Scientist: How does a nanobody grip a surface that mixes greasy side chains with charges of both signs? That is the problem posed by this MoaD/ThiS family protein from Sphingorhabdus soli.

The target sequence is MRIEYFAKFREAMGRSAEDVALPTAVGSAGMLVEWLRERDEAGHATFDDSVLIAVDDVMAQADTSLDGATSVALFPPMTGG

The starting nanobody is EVQLVESGGGLVQAGESLRLSCAASGSISDDYLLGWYRQPPGKQREGVAAIKSDGGTIYAESVKGRFAISKANAKNTVYLQMNSLRPEDTAVYYCKVDEGYDGYWGQGTQVTVSS

Colleague: The site spans strands, loops and a helical stretch, which differ in both shape and chemistry. The structures and the effect of each mutation are inferred from computer predictions, not measured. Numbering is sequential along each chain, with no antibody scheme, and each step is compared with the best design so far, the reference.

Scientist: What happens with phenylalanine in place of Lys52, in the binder's CDR2?

Colleague: Predicted affinity falls sharply. The lysine forms salt bridges with the target's Glu4 and Asp57 while lying against its Phe6. A neutral ring cannot pair with those acids, which may be why the variant finds no reliable placement.

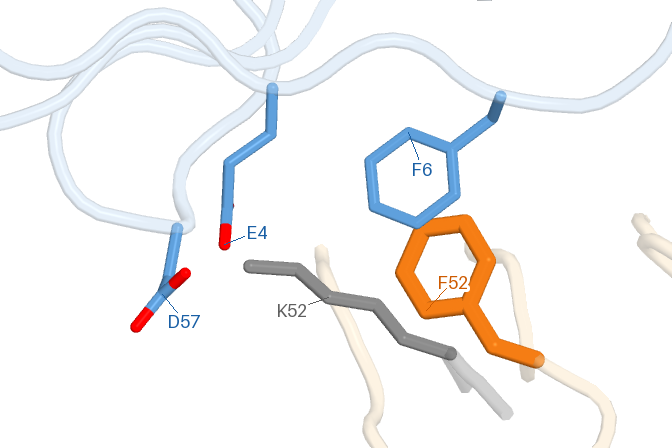
Phenylalanine in place of Lys52 near target Glu4, Phe6 and Asp57, with the old side chain gray, the new one orange and target residues blue. Dashes in these pictures mark polar contacts in a single prediction; some don't hold up in repeat predictions, and the text doesn't count them.

Scientist: And glutamine in place of Asp31 in CDR1, with valine in place of Ala50 in CDR2?

Colleague: The pair comes out ahead in the prediction and becomes the reference. Asp31 has a salt bridge to the target's Arg10 but sits near its like-charged Glu11; glutamine sheds both interactions and just brushes Arg10. Ala50 grazes target Met59, whereas the larger valine rests against target Phe75. Less repulsion or better hydrophobic packing could be responsible, and this step cannot separate them.

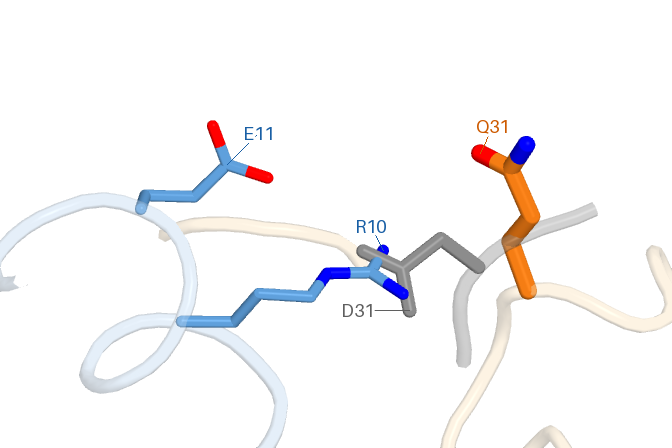
Glutamine in place of Asp31, with target Arg10 and Glu11.

Scientist: What about serine in place of the new Gln31?

Colleague: Predicted binding is essentially unchanged. The shorter serine loses the faint contact with the target's Arg10, suggesting that it contributes little. Glutamine stays.

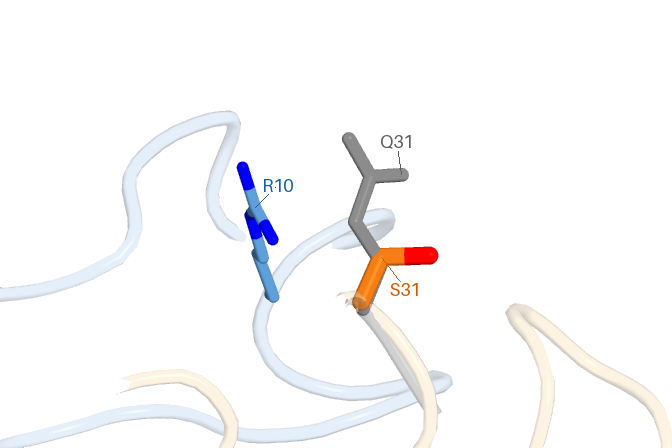
Serine in place of Gln31, with target Arg10.

Scientist: Suppose serine in place of Gln31 comes with glutamate in place of Asp98, in CDR3?

Colleague: That underperforms badly in silico. Ser31 skims the target's Arg10, as glutamine does. Asp98 nestles against target Ala7 and Pro76, but glutamate keeps only Ala7, and the binder's Lys96 loses its hydrogen bond to the target's Pro77 backbone. Since serine alone is neutral, the longer acid is the likely cause.

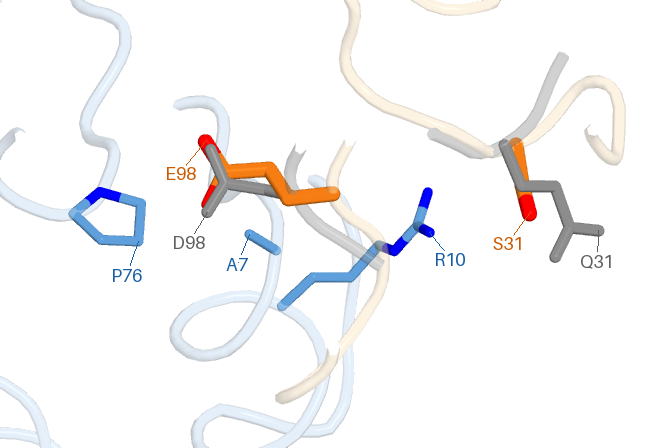
Glutamate in place of Asp98 and serine in place of Gln31, with target Ala7, Arg10 and Pro76.

Scientist: How does phenylalanine in place of Tyr59, in CDR2, fare?

Colleague: The prediction is level with the reference. This position makes backbone-to-backbone hydrogen bonds with the target's Asp57 and Met59, and they survive removal of the hydroxyl.

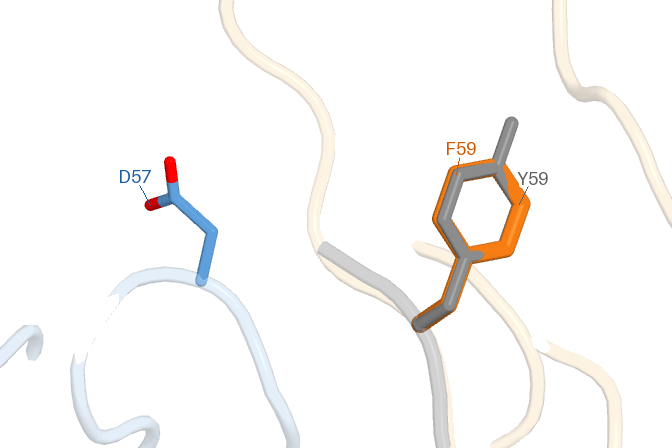
Phenylalanine in place of Tyr59, with target Asp57.

Scientist: Take serine in place of Lys52, with histidine in place of Tyr101 in CDR3.

Colleague: Predicted binding is greatly reduced. Serine still touches the target's Phe6 but loses the salt bridges. Tyr101 lies along target Lys8 and Glu11, while the smaller histidine makes no lasting contact. Either loss could matter.

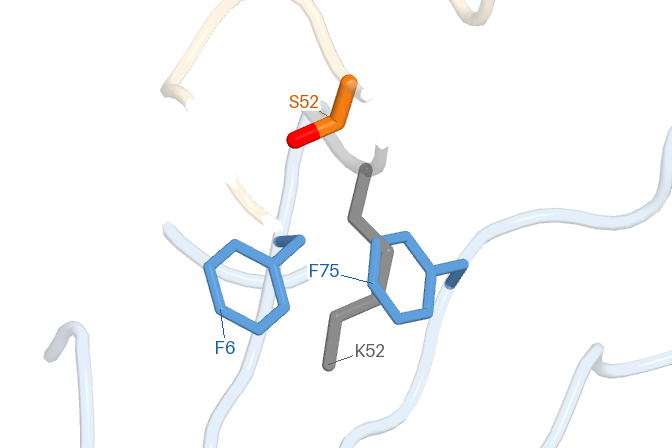
Serine in place of Lys52, with target Phe6 and Phe75 and the old binder laid onto the new pose.

Scientist: What of aspartate in place of Lys52 and glutamate in place of Tyr59?

Colleague: They come out far behind in the prediction, with no dependable binding arrangement. Aspartate would put a negative charge beside the target's Glu4 and Asp57, plausibly turning attraction into repulsion. The glutamate's share is unknown.

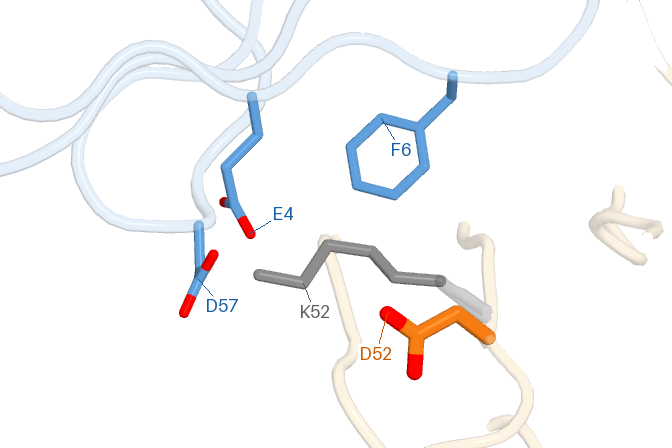
Aspartate in place of Lys52, with target Glu4, Phe6 and Asp57 and the variant laid onto the earlier design's pose.

Scientist: Within CDR3, how about arginine in place of Tyr101 and tyrosine in place of Gly103?

Colleague: This is expected to hurt a great deal. Tyr103 reaches the target's Gly80, where glycine makes no regular contact, but arginine fails to reproduce Tyr101's packing against target Lys8 and Glu11. The binder's Asp98 also leaves target Pro76, and its Gly100 loses a backbone hydrogen bond to target Lys8. The loop appears to be unseated, by either mutation or both.

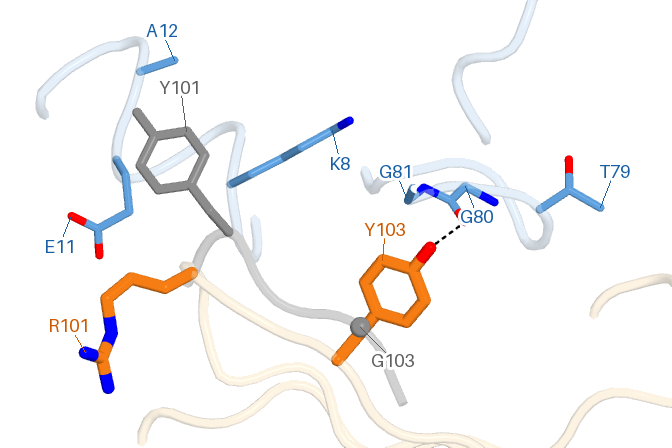
Arginine in place of Tyr101 and tyrosine in place of Gly103, with target Lys8, Glu11, Ala12 and Gly80.

Scientist: And tryptophan in place of Lys52?

Colleague: Predicted affinity drops steeply, and the model cannot settle on a pose. A large ring might seem a good partner for the target's Phe6, but it offers no positive charge to the neighbouring Glu4 and Asp57.

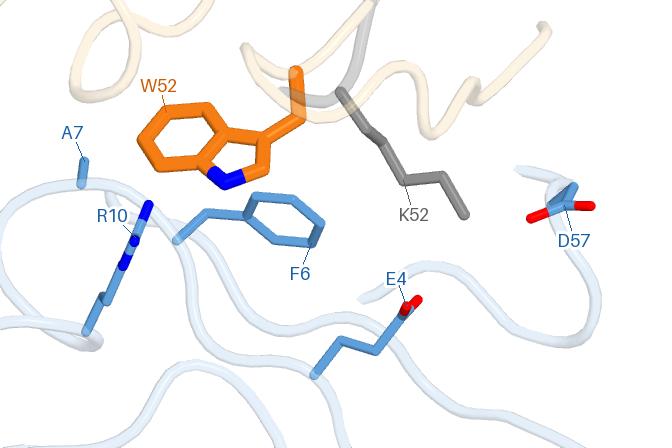
Tryptophan in place of Lys52, with target Glu4, Phe6 and Asp57.

Scientist: What follows from phenylalanine in place of both Tyr59 and Asp98?

Colleague: In silico, the variant underperforms by a wide margin. Phe59 keeps its backbone bonds and is neutral alone, which points to Phe98. That ring trades the target's Ala7 for Phe75 while keeping Pro76. The binder's Ile58 gains contacts, but its Lys96 again loses the bond to target Pro77, and its Tyr101 leaves target Glu11. Extra bulk seems to disturb the surrounding fit.

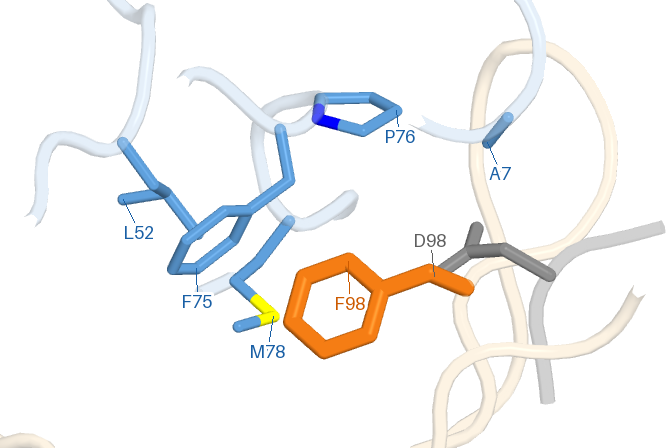
Phenylalanine in place of Asp98, with target Ala7, Phe75 and Pro76.

Scientist: How about leucine in place of Tyr59?

Colleague: Predicted binding holds steady. The backbone still pairs with the target's Asp57 and Met59, so an aromatic ring appears unnecessary.

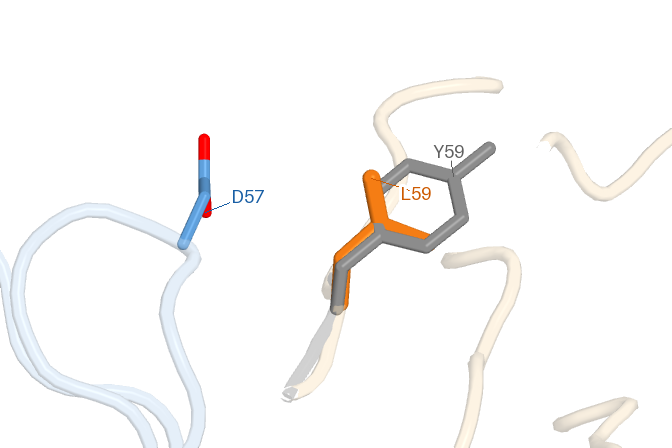
Leucine in place of Tyr59, with target Asp57.

Scientist: And methionine in place of Tyr59?

Colleague: It makes no real difference in the prediction. This flexible, unbranched side chain leaves the same main-chain bonds intact.

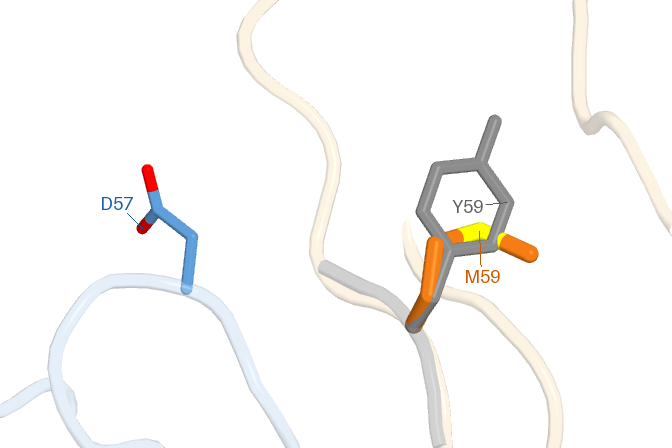
Methionine in place of Tyr59, with target Asp57.

Scientist: What does aspartate in place of Tyr59 do?

Colleague: Predicted affinity stays about the same. The backbone bonds persist even with a charged side chain, and the binder's Glu61 picks up contact with target Val58 without evident benefit. Tyrosine remains in the reference.

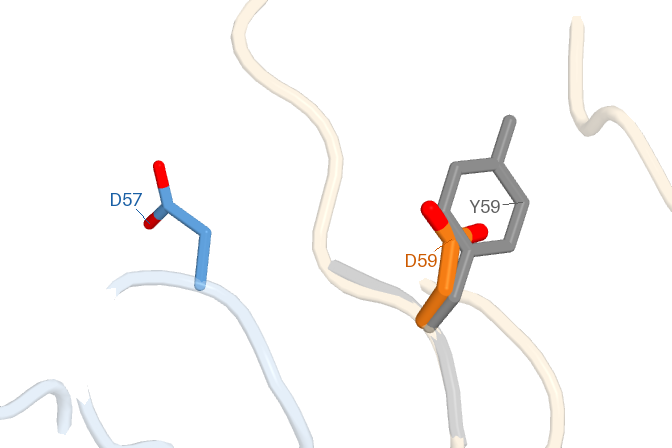
Aspartate in place of Tyr59, with target Asp57.

Scientist: Consider leucine in place of Lys52, with tyrosine in place of Gly100 in CDR3.

Colleague: Together they are expected to hurt severely. No trustworthy complex emerges, so the fate of Gly100's backbone bond to the target's Lys8 is unclear. Leucine cannot make lysine's salt bridges, which may be explanation enough, though tyrosine could contribute.

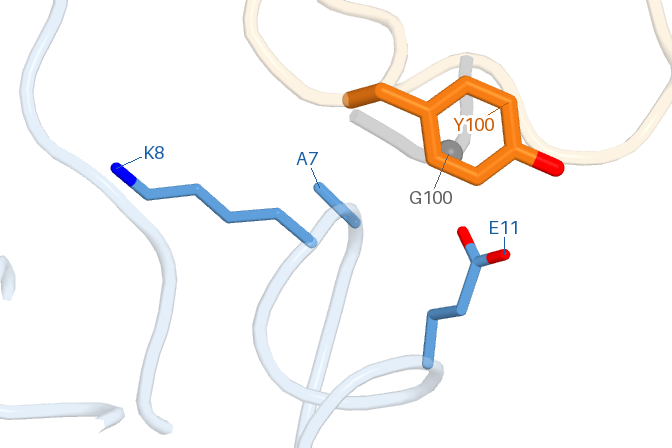
Tyrosine in place of Gly100, with target Ala7, Lys8 and Glu11.

Scientist: What about glycine in place of Asp54, in CDR2?

Colleague: Predicted binding is improved, and this becomes the reference. Asp54 sits close to the target's Glu4, acid against acid. Glycine makes no sustained contact, so the gain probably comes from removing that repulsion. It comes even though the binder's Lys64 loses touch with target Val58.

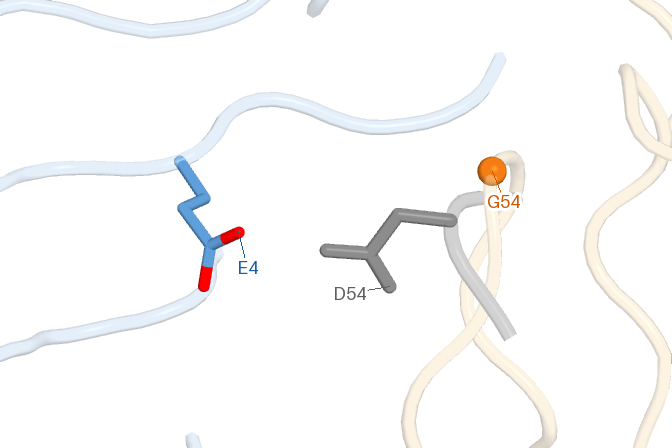
Glycine in place of Asp54, with target Glu4.

Scientist: And tryptophan in place of Gly100?

Colleague: That comes out behind in the prediction. The backbone bond to the target's Lys8 survives, the ring meets target Arg10, and the binder's Tyr37 gains target Leu52. However, the binder's Tyr101 slips off Lys8, so the bulk may be displacing a useful neighbour.

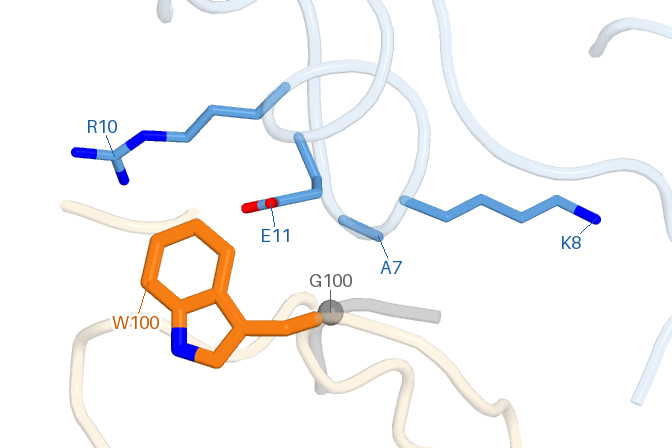
Tryptophan in place of Gly100, with target Ala7, Lys8, Arg10 and Glu11.

Scientist: On this reference, what does phenylalanine in place of Tyr59 give?

Colleague: Predicted binding is again unchanged, and the backbone pairing holds. The binder's Tyr101 adds a hydrogen bond to the target's Ala12 backbone, to no clear advantage, so the mutation is not kept.

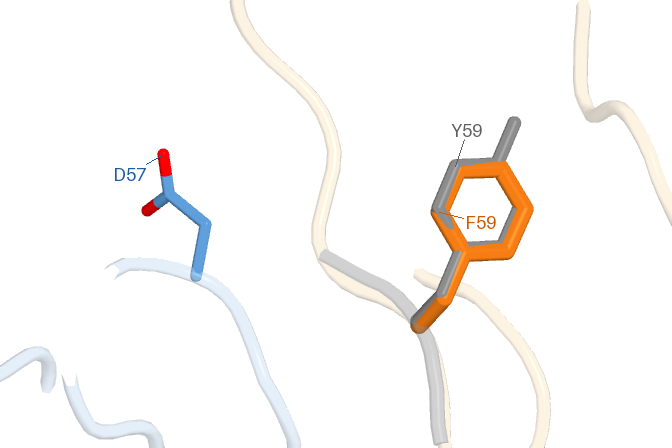
Phenylalanine in place of Tyr59, with target Asp57.

Scientist: What if arginine in place of Ser53, in CDR2, accompanies phenylalanine in place of Tyr59?

Colleague: Predicted affinity falls. Phe59 bonds as before and is neutral alone, implicating the arginine. Ser53 hydrogen-bonds to the target's Arg10. Arginine instead presses against target Phe6 and Arg10, bringing like charges together, which probably outweighs the added packing.

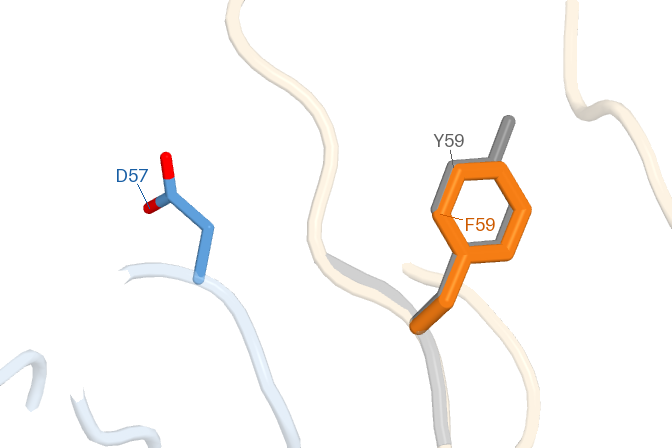
Phenylalanine in place of Tyr59, with target Asp57.

Scientist: How does glycine in place of Asp98 fare?

Colleague: It lands far behind in the prediction, without a convincing docked position. Glycine removes the side chain that sits against the target's Ala7 and Pro76, and may loosen the loop. With glutamate and phenylalanine also faring poorly, this spot seems to need aspartate's particular size and chemistry.

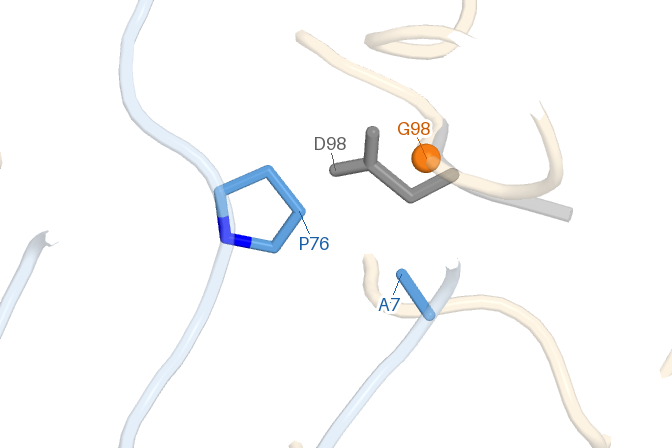
Glycine in place of Asp98, with target Ala7 and Pro76.

Scientist: Which design is best overall?

Colleague: The one with glutamine in place of Asp31, valine in place of Ala50 and glycine in place of Asp54. It far outperforms the start in silico, though its modelled interface is only moderately confident. In this model, Gln31 hydrogen-bonds to the target's Arg10, and Val50 contacts both target Met59 and Phe75.

Its sequence is EVQLVESGGGLVQAGESLRLSCAASGSISDQYLLGWYRQPPGKQREGVAVIKSGGGTIYAESVKGRFAISKANAKNTVYLQMNSLRPEDTAVYYCKVDEGYDGYWGQGTQVTVSS

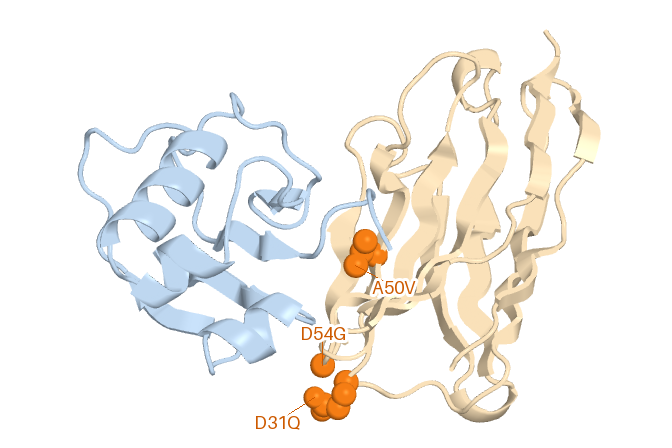
The final complex, with the target pale blue, the binder pale orange and side chains that differ from the start as orange spheres.

Scientist: So what does this target want from a binder?

Colleague: The predictions favor lysine at binder position 52, bridging the target's Glu4 and Asp57, and aspartate at 98, against its Ala7 and Pro76. They favor a CDR3 that keeps Lys96 bonded to target Pro77, Gly100 small and Tyr101 along target Lys8 and Glu11, although the tyrosine is never changed alone. Binder position 59 works through its backbone and accepts varied side chains.

Hydrophobic contact comes from the binder's Leu33, Val50 and Ile58, around the target's Phe6, Phe75 and Met59, and from framework Tyr37, Arg45 and Trp105 around its Met78. Of these, only position 50 is varied, jointly with 31, where a neutral polar residue does well.

The predictions disfavor added bulk at binder positions 98 and 100, and like charges facing each other. They prefer glycine to an acid at 54, near the target's Glu4, and serine to arginine at 53, near its Arg10.